How can one binder cover greasy side chains while also satisfying the charged ones beside them, which are costly to strip of water? That is the problem at this site on a Corynebacterium protein annotated as an IS21-like transposase C-terminal domain-containing protein. The binder is a nanobody, numbered sequentially along its chain. Every structure and outcome here comes from computer prediction, with nothing measured in an assay.

Target: MFGVRPAVRLPRNYYVTVDTNQYSVDPTFIDRLVTVRSTLDEIAVTGPHGEPAAVHPRHWGQHKVITDPAHTQTARAMRRDLATASERFQPDTAVDIADLSIYDHIA

Starting nanobody: QVQLVESGGGLVQAGGSLRLSCAASGFTFSILAIHWYRQAPGKEREWVAAILSRGPYIHYADSVKGRFTISRDNAKNTVYLQMNSLKPEDTAVYYCNVVGLGPGGDISDYWGQGTQVTVSA

Co-folded model of the target and the binder:
Amino acid sequence: MFGVRPAVRLPRNYYVTVDTNQYSVDPTFIDRLVTVRSTLDEIAVTGPHGEPAAVHPRHWGQHKVITDPAHTQTARAMRRDLATASERFQPDTAVDIADLSIYDHIA
Amino acid sequence: QVQLVESGGGLVQAGGSLRLSCAASGFTFSILAIHWYRQAPGKEREWVAAILSRGPYIHYADSVKGRFTISRDNAKNTVYLQMNSLKPEDTAVYYCNVVGLGPGGDISDYWGQGTQVTVSA
Repeated sequence: MFGVRPAVRLPRNYYVTVDTNQYSVDPTFIDRLVTVRSTLDEIAVTGPHGEPAAVHPRHWGQHKVITDPAHTQTARAMRRDLATASERFQPDTAVDIADLSIYDHIA
Repeated sequence: QVQLVESGGGLVQAGGSLRLSCAASGFTFSILAIHWYRQAPGKEREWVAAILSRGPYIHYADSVKGRFTISRDNAKNTVYLQMNSLKPEDTAVYYCNVVGLGPGGDISDYWGQGTQVTVSA
């Protein structure tokens, strides 16, 4: 049997942990089962049907966070799409509060 | 309601070409990615190709690299799989899979019914 490990559900922060190190995963897999495969040289993450979800060089240090910038860019796009789809809540009050947030930025 | 309409399958001789289409409609979610899969008789479903709805990410399985090309037309919510230099081992039912982001933040996927591709020796 190849080392197919129990799949885990990708958390909303879109990282998987291997030997205390965290590796980013394509955020389109959030809340879906992913399988992590570790070799001497590589961390590979696949989706539930073998889709490539991440590939990283393996790191042997401790407590490292390894991020692919493409995953961060995808997550930003997803948040933007979600905000556009959901903006019916508190429309006028939220706009007024957003105008004041510029001043909070300095604090 | 959500509809995924696959088309373009058929019977072709080895070395031939086919172009598959997957058109998505009737949805309230944001399309994030579209994948092609295939399943041959007696085998597990295998991933073939992926394209993100935004950005440059296109990926292929090693077995089809250089022969298959995935592309999209976002205005039509349609993805194409151009299959060239077809081999008998490409014989399978081909499925499209659409990954969607719902208005509540849930990510789900949707499957088409599949289209048969048969490559004769």

Each variant is built on, and compared with, the best design so far, called the reference. All mutations are in the binder.

## Variant 1

Q: In CDR3, Ile107 rests against the target's Thr28, Ile30 and Met78. Is Ile107 to Phe a good or bad idea for binding?

A: Bad idea; predicted binding drops sharply. No reliable pose emerges, perhaps because the ring is too bulky for this spot.

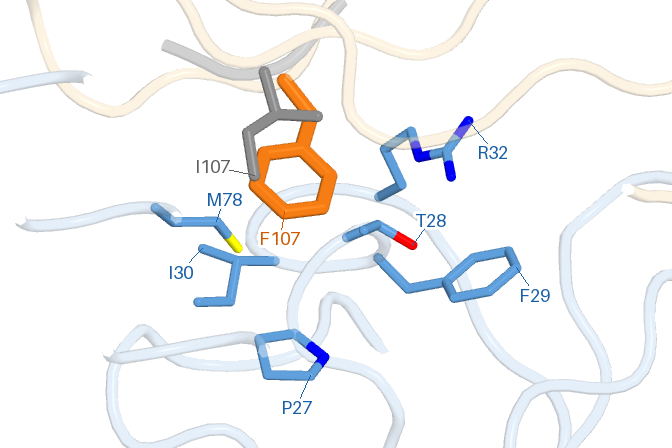
Ile107 to Phe near target Thr28, Ile30 and Met78, with the old side chain gray, the new one orange and target residues blue. Only one of the repeated predictions is pictured each time, with dashes for its possible hydrogen bonds; the text goes by what most predictions agree on, which may be fewer bonds.

## Variant 2

Q: Leu32, in CDR1, lies against target Thr28 and Met78. Is binding lost with Leu32 to Ser?

A: Yes, predicted binding declines steeply, and the binder cannot be placed with confidence. Small, polar serine probably leaves the methionine uncovered.

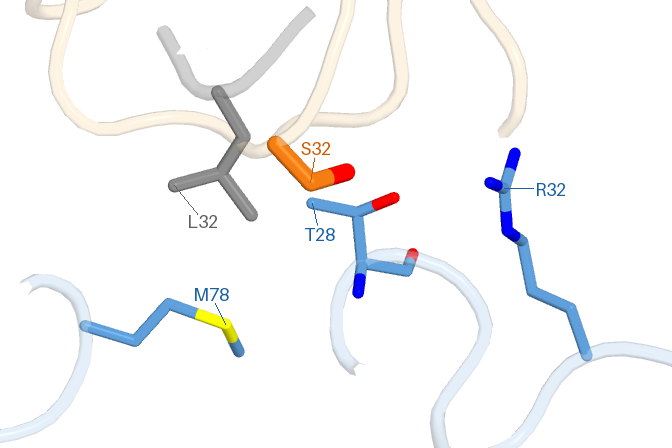
Leu32 to Ser near target Thr28 and Met78.

## Variant 3

Q: Gly55, in CDR2, has no steady contact with the target. What is the impact of Gly55 to Ile?

A: Computed binding strength increases greatly, making this the reference. The pose shifts and Ile55 meets target Ala70 and Gln73, likely burying helix surface that glycine cannot reach.

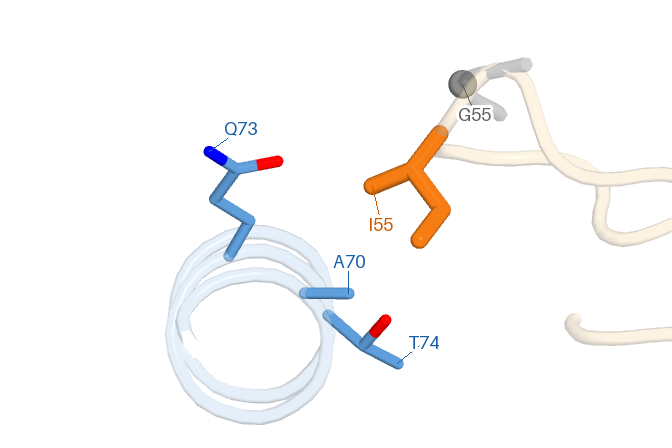
Gly55 to Ile near target Ala70, Gln73 and Thr74.

## Variant 4

Q: CDR3's Leu101 nestles against target Met78 and Leu82. Does Leu101 to Phe improve binding, or is it a liability?

A: It is a major predicted liability, leaving no trustworthy pose. Both side chains are hydrophobic, so size or shape is the likely problem.

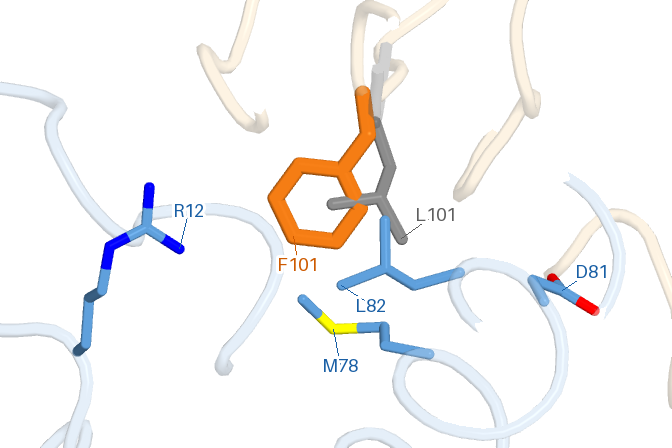
Leu101 to Phe near target Met78 and Leu82.

## Variant 5

Q: Arg54, in CDR2, touches target Ala77 and forms a salt bridge with Asp81, while CDR3's Pro103 grazes target Leu82. What do Arg54 to Lys and Pro103 to Arg together do to affinity?

A: They raise predicted affinity, and both join Ile55 in the reference. Lys54 keeps the salt bridge and the Ala77 contact; Arg103 just brushes target Leu82 and Ala85. The pose shifts, bringing binder Phe29 onto target Asp81, Leu82 and Ala85. That packing may explain the gain, but neither mutation can be credited alone.

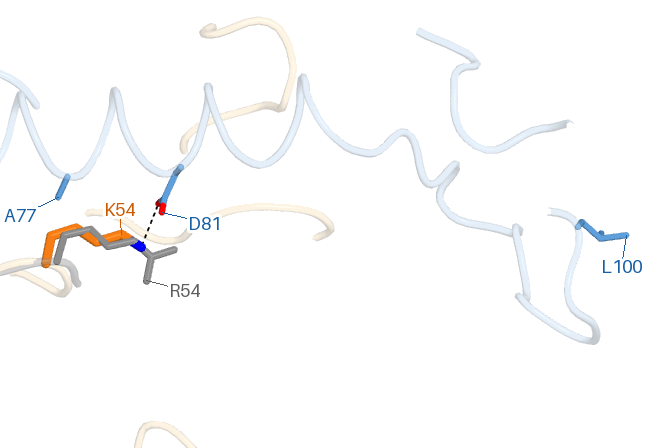
Arg54 to Lys near target Ala77 and Asp81.

## Variant 6

Q: CDR1's Phe29 now covers target Asp81, Leu82 and Ala85, and Ile107 touches target Ile30 and Met78. Does pairing Phe29 to Ser with Ile107 to Asp make a better binder?

A: No, a far worse one by prediction, with no dependable pose. Two hydrophobic contacts turn polar at once, and either could be responsible.

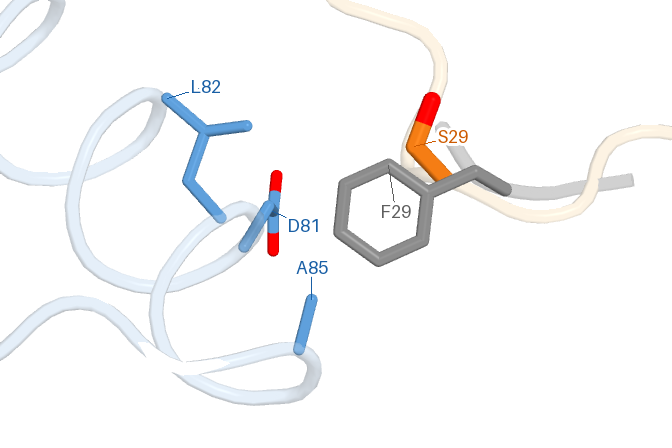
Phe29 to Ser near target Asp81, Leu82 and Ala85.

## Variant 7

Q: In CDR3, Val99 skims target Thr28 and Arg32, and Asp109 forms a salt bridge with that arginine. Is Val99 to Glu with Asp109 to Trp a good or bad idea?

A: Bad idea; modelled binding plunges and no convincing pose remains. Tryptophan cannot form the salt bridge, and an acid at 99 may be poorly placed to replace it, though the two effects cannot be separated.

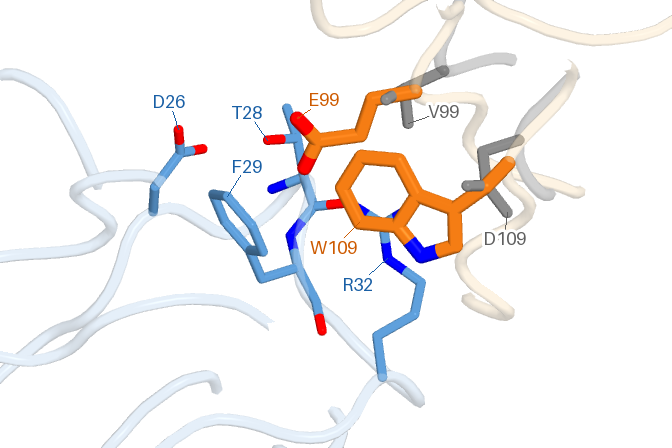
Val99 to Glu and Asp109 to Trp near target Asp26, Thr28 and Arg32.

## Variant 8

Q: Ile55 sits on target Ala70 and Gln73, and Ile107 on target Ile30 and Met78. Is binding lost with Ile55 to His plus Ile107 to Thr?

A: Yes, computed binding falls heavily, and the pose becomes uncertain. Both replacements are more polar and may pack less well, but their shares of the loss are unknown.

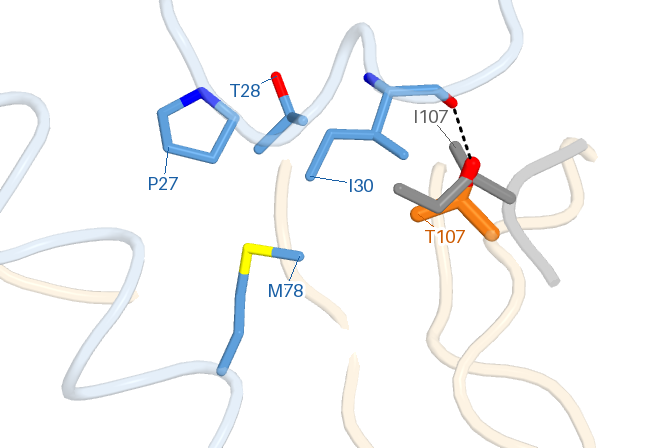
Ile107 to Thr near target Thr28, Ile30 and Met78.

## Variant 9

Q: His35, in CDR1, lightly touches the target's Phe29 and Glu51. What is the impact of His35 to Glu?

A: Predicted binding strength decreases greatly, with no reliable pose. Losing the ring may matter, and repulsion from target Glu51 could add to the cost.

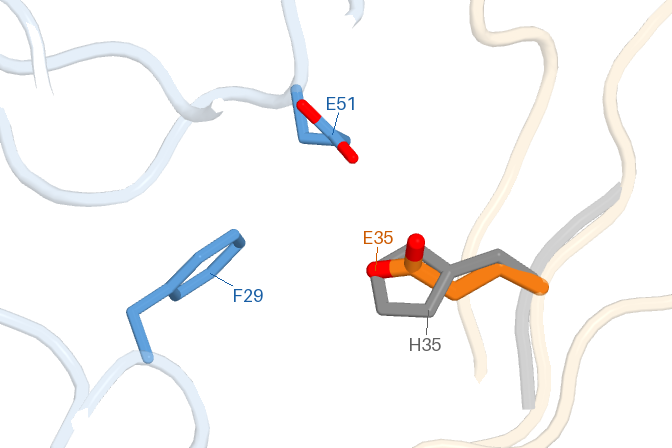
His35 to Glu near target Phe29 and Glu51.

## Variant 10

Q: Lys54 touches target Ala77 and pairs with Asp81. Does Lys54 to Met improve binding, or is it a liability?

A: It is a large predicted liability. Met54 touches both residues but cannot form a salt bridge. The pose shifts and binder Phe29 loses its hold on the helix, suggesting that the charge pair anchors this region.

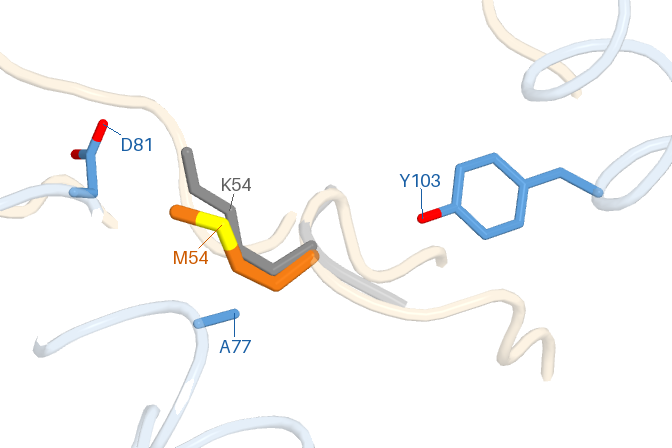
Lys54 to Met near target Ala77 and Asp81.

## Variant 11

Q: Asp109 pairs with target Arg32. What does Asp109 to Glu do to affinity?

A: It raises predicted affinity, and Glu109 enters the reference. The salt bridge survives, and Glu109 also packs against and hydrogen-bonds to target His49, probably thanks to its extra methylene. Binder Arg45 gains a hydrogen bond to His49 too. Meanwhile, Ile107 trades target Ile30 for Thr28, and binder Gly105 loses a backbone hydrogen bond to target Arg12.

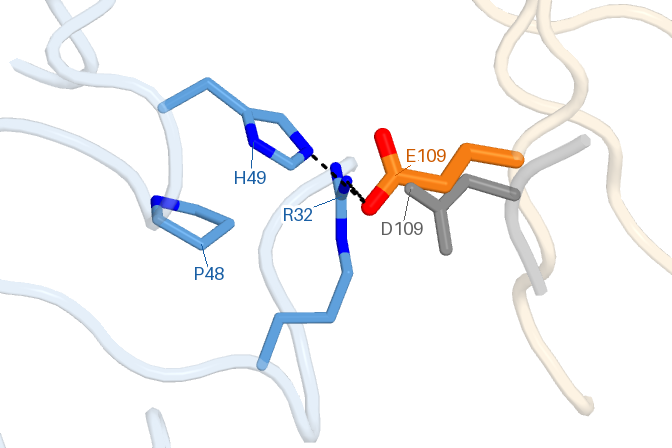
Asp109 to Glu near target Arg32 and His49.

## Variant 12

Q: Binder Phe29 lies across target Asp81, Leu82 and Ala85. Does Phe29 to Tyr make a better binder?

A: No, it is predicted to be about the same, so Phe29 stays. In a shifted pose, Tyr29 packs against Asp81 and Ala85 and hydrogen-bonds to their backbone, perhaps offsetting the lost Leu82 contact.

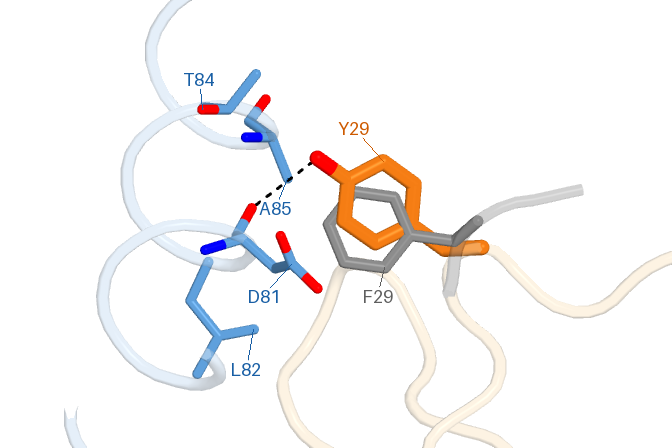
Phe29 to Tyr near target Asp81, Leu82 and Ala85.

## Variant 13

Q: Leu101 still contacts target Met78 and Leu82. With Lys54, Arg103 and Glu109 in place, is Leu101 to Phe a good or bad idea?

A: Bad idea again; predicted binding drops sharply. Phe101 reaches both residues, but binder Phe29 loses target Asp81 and Leu82, and Ile107 loses target Thr28. The ring seems to displace its neighbors, outweighing some new packing by Lys54 and Ile55.

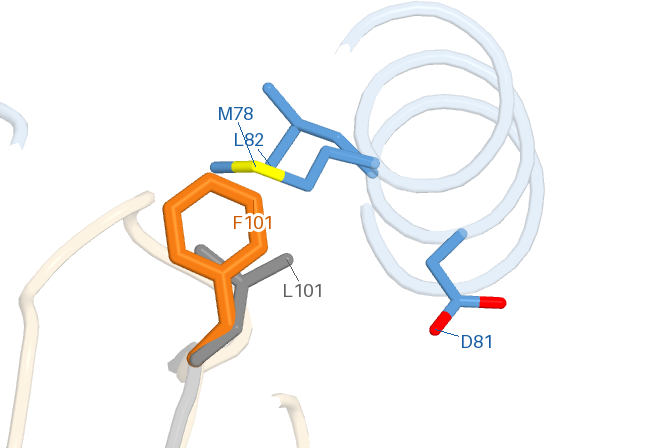
Leu101 to Phe near target Met78, Asp81 and Leu82.

## Variant 14

Q: Leu32 spans target Thr28 and Met78. Is binding lost with Leu32 to Val?

A: Yes, modelled binding declines steeply. Val32 keeps only Thr28, and although the shifted pose adds contacts elsewhere, binder Phe29 comes off the helix. Taken with serine, this suggests that the position needs enough length to reach Met78.

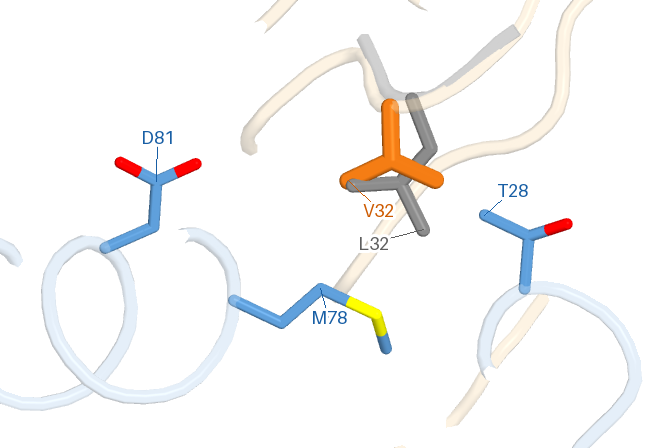
Leu32 to Val near target Thr28 and Met78.

## Variant 15

Q: His35 now packs against target Glu51. What is the impact of His35 to Asn?

A: Computed binding strength decreases greatly. Asn35 has no steady target contact and the pose shifts, restoring the earlier contacts of Gly105 and Ile107. Since a neutral replacement also fares poorly, histidine's ring probably matters in itself.

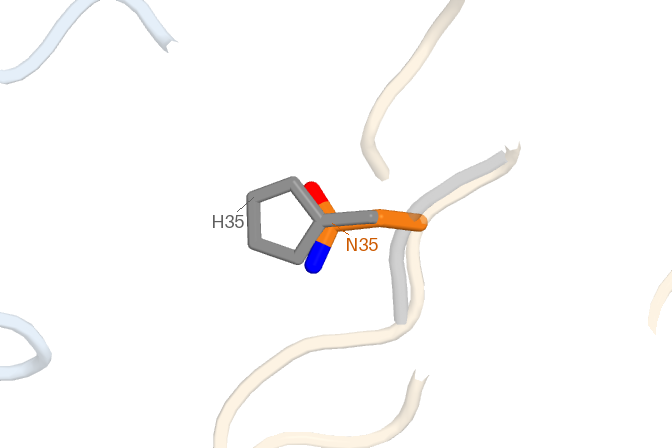
His35 to Asn, with no target residue close enough to be drawn.

## Variant 16

Q: Arg103 sits near target Arg88, a like charge. Does Arg103 to Lys improve binding, or is it a liability?

A: Neither; it is predicted to be roughly neutral, so Arg103 stays. Lys103 only grazes target Leu82 and Phe89, while binder Gly105 regains target Arg12 and Ile107 regains target Ile30. Position 103 is probably too peripheral for this swap to matter.

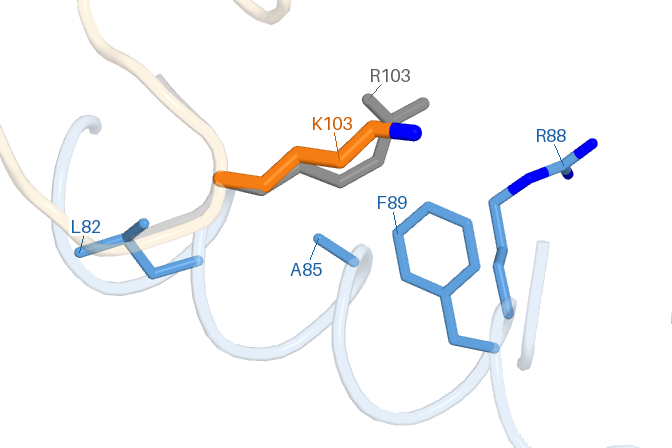
Arg103 to Lys near target Leu82, Arg88 and Phe89.

## What this target wants

The best design is variant 11, carrying Arg54 to Lys, Gly55 to Ile, Pro103 to Arg and Asp109 to Glu. It has a confidently modelled interface and is predicted to bind far better than the start.

Final nanobody: QVQLVESGGGLVQAGGSLRLSCAASGFTFSILAIHWYRQAPGKEREWVAAILSKIPYIHYADSVKGRFTISRDNAKNTVYLQMNSLKPEDTAVYYCNVVGLGRGGDISEYWGQGTQVTVSA

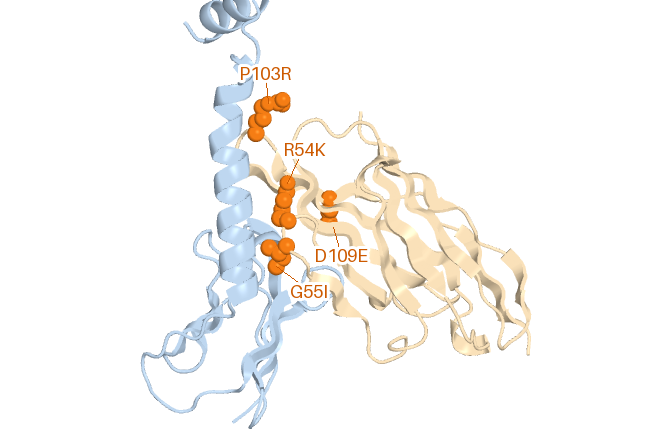
The final complex, with the target pale blue, the binder pale orange and side chains that differ from the start as orange spheres.

The predictions favor a closely fitted aliphatic group around target Met78: binder Leu32, Leu101 and Ile107. Along the same target helix, they favor Ile55 against Ala70 and Gln73, and an aromatic residue, Phe or Tyr, at binder position 29 over Asp81 and Ala85.

On the polar side, they favor a positive charge at binder 54 for target Asp81, Glu109 to reach both target Arg32 and His49, and His35 beside target Glu51. Framework residues Tyr37, Arg45, Trp47 and Trp111 cover the target loop from His49 to Pro52, though none is varied here. Binder position 103 accepts Arg or Lys.

The changes predicted to cost most, and so to avoid, are phenylalanine at binder 101 or 107, a shorter side chain at 32, an uncharged methionine at 54, and Glu or Asn in place of His35.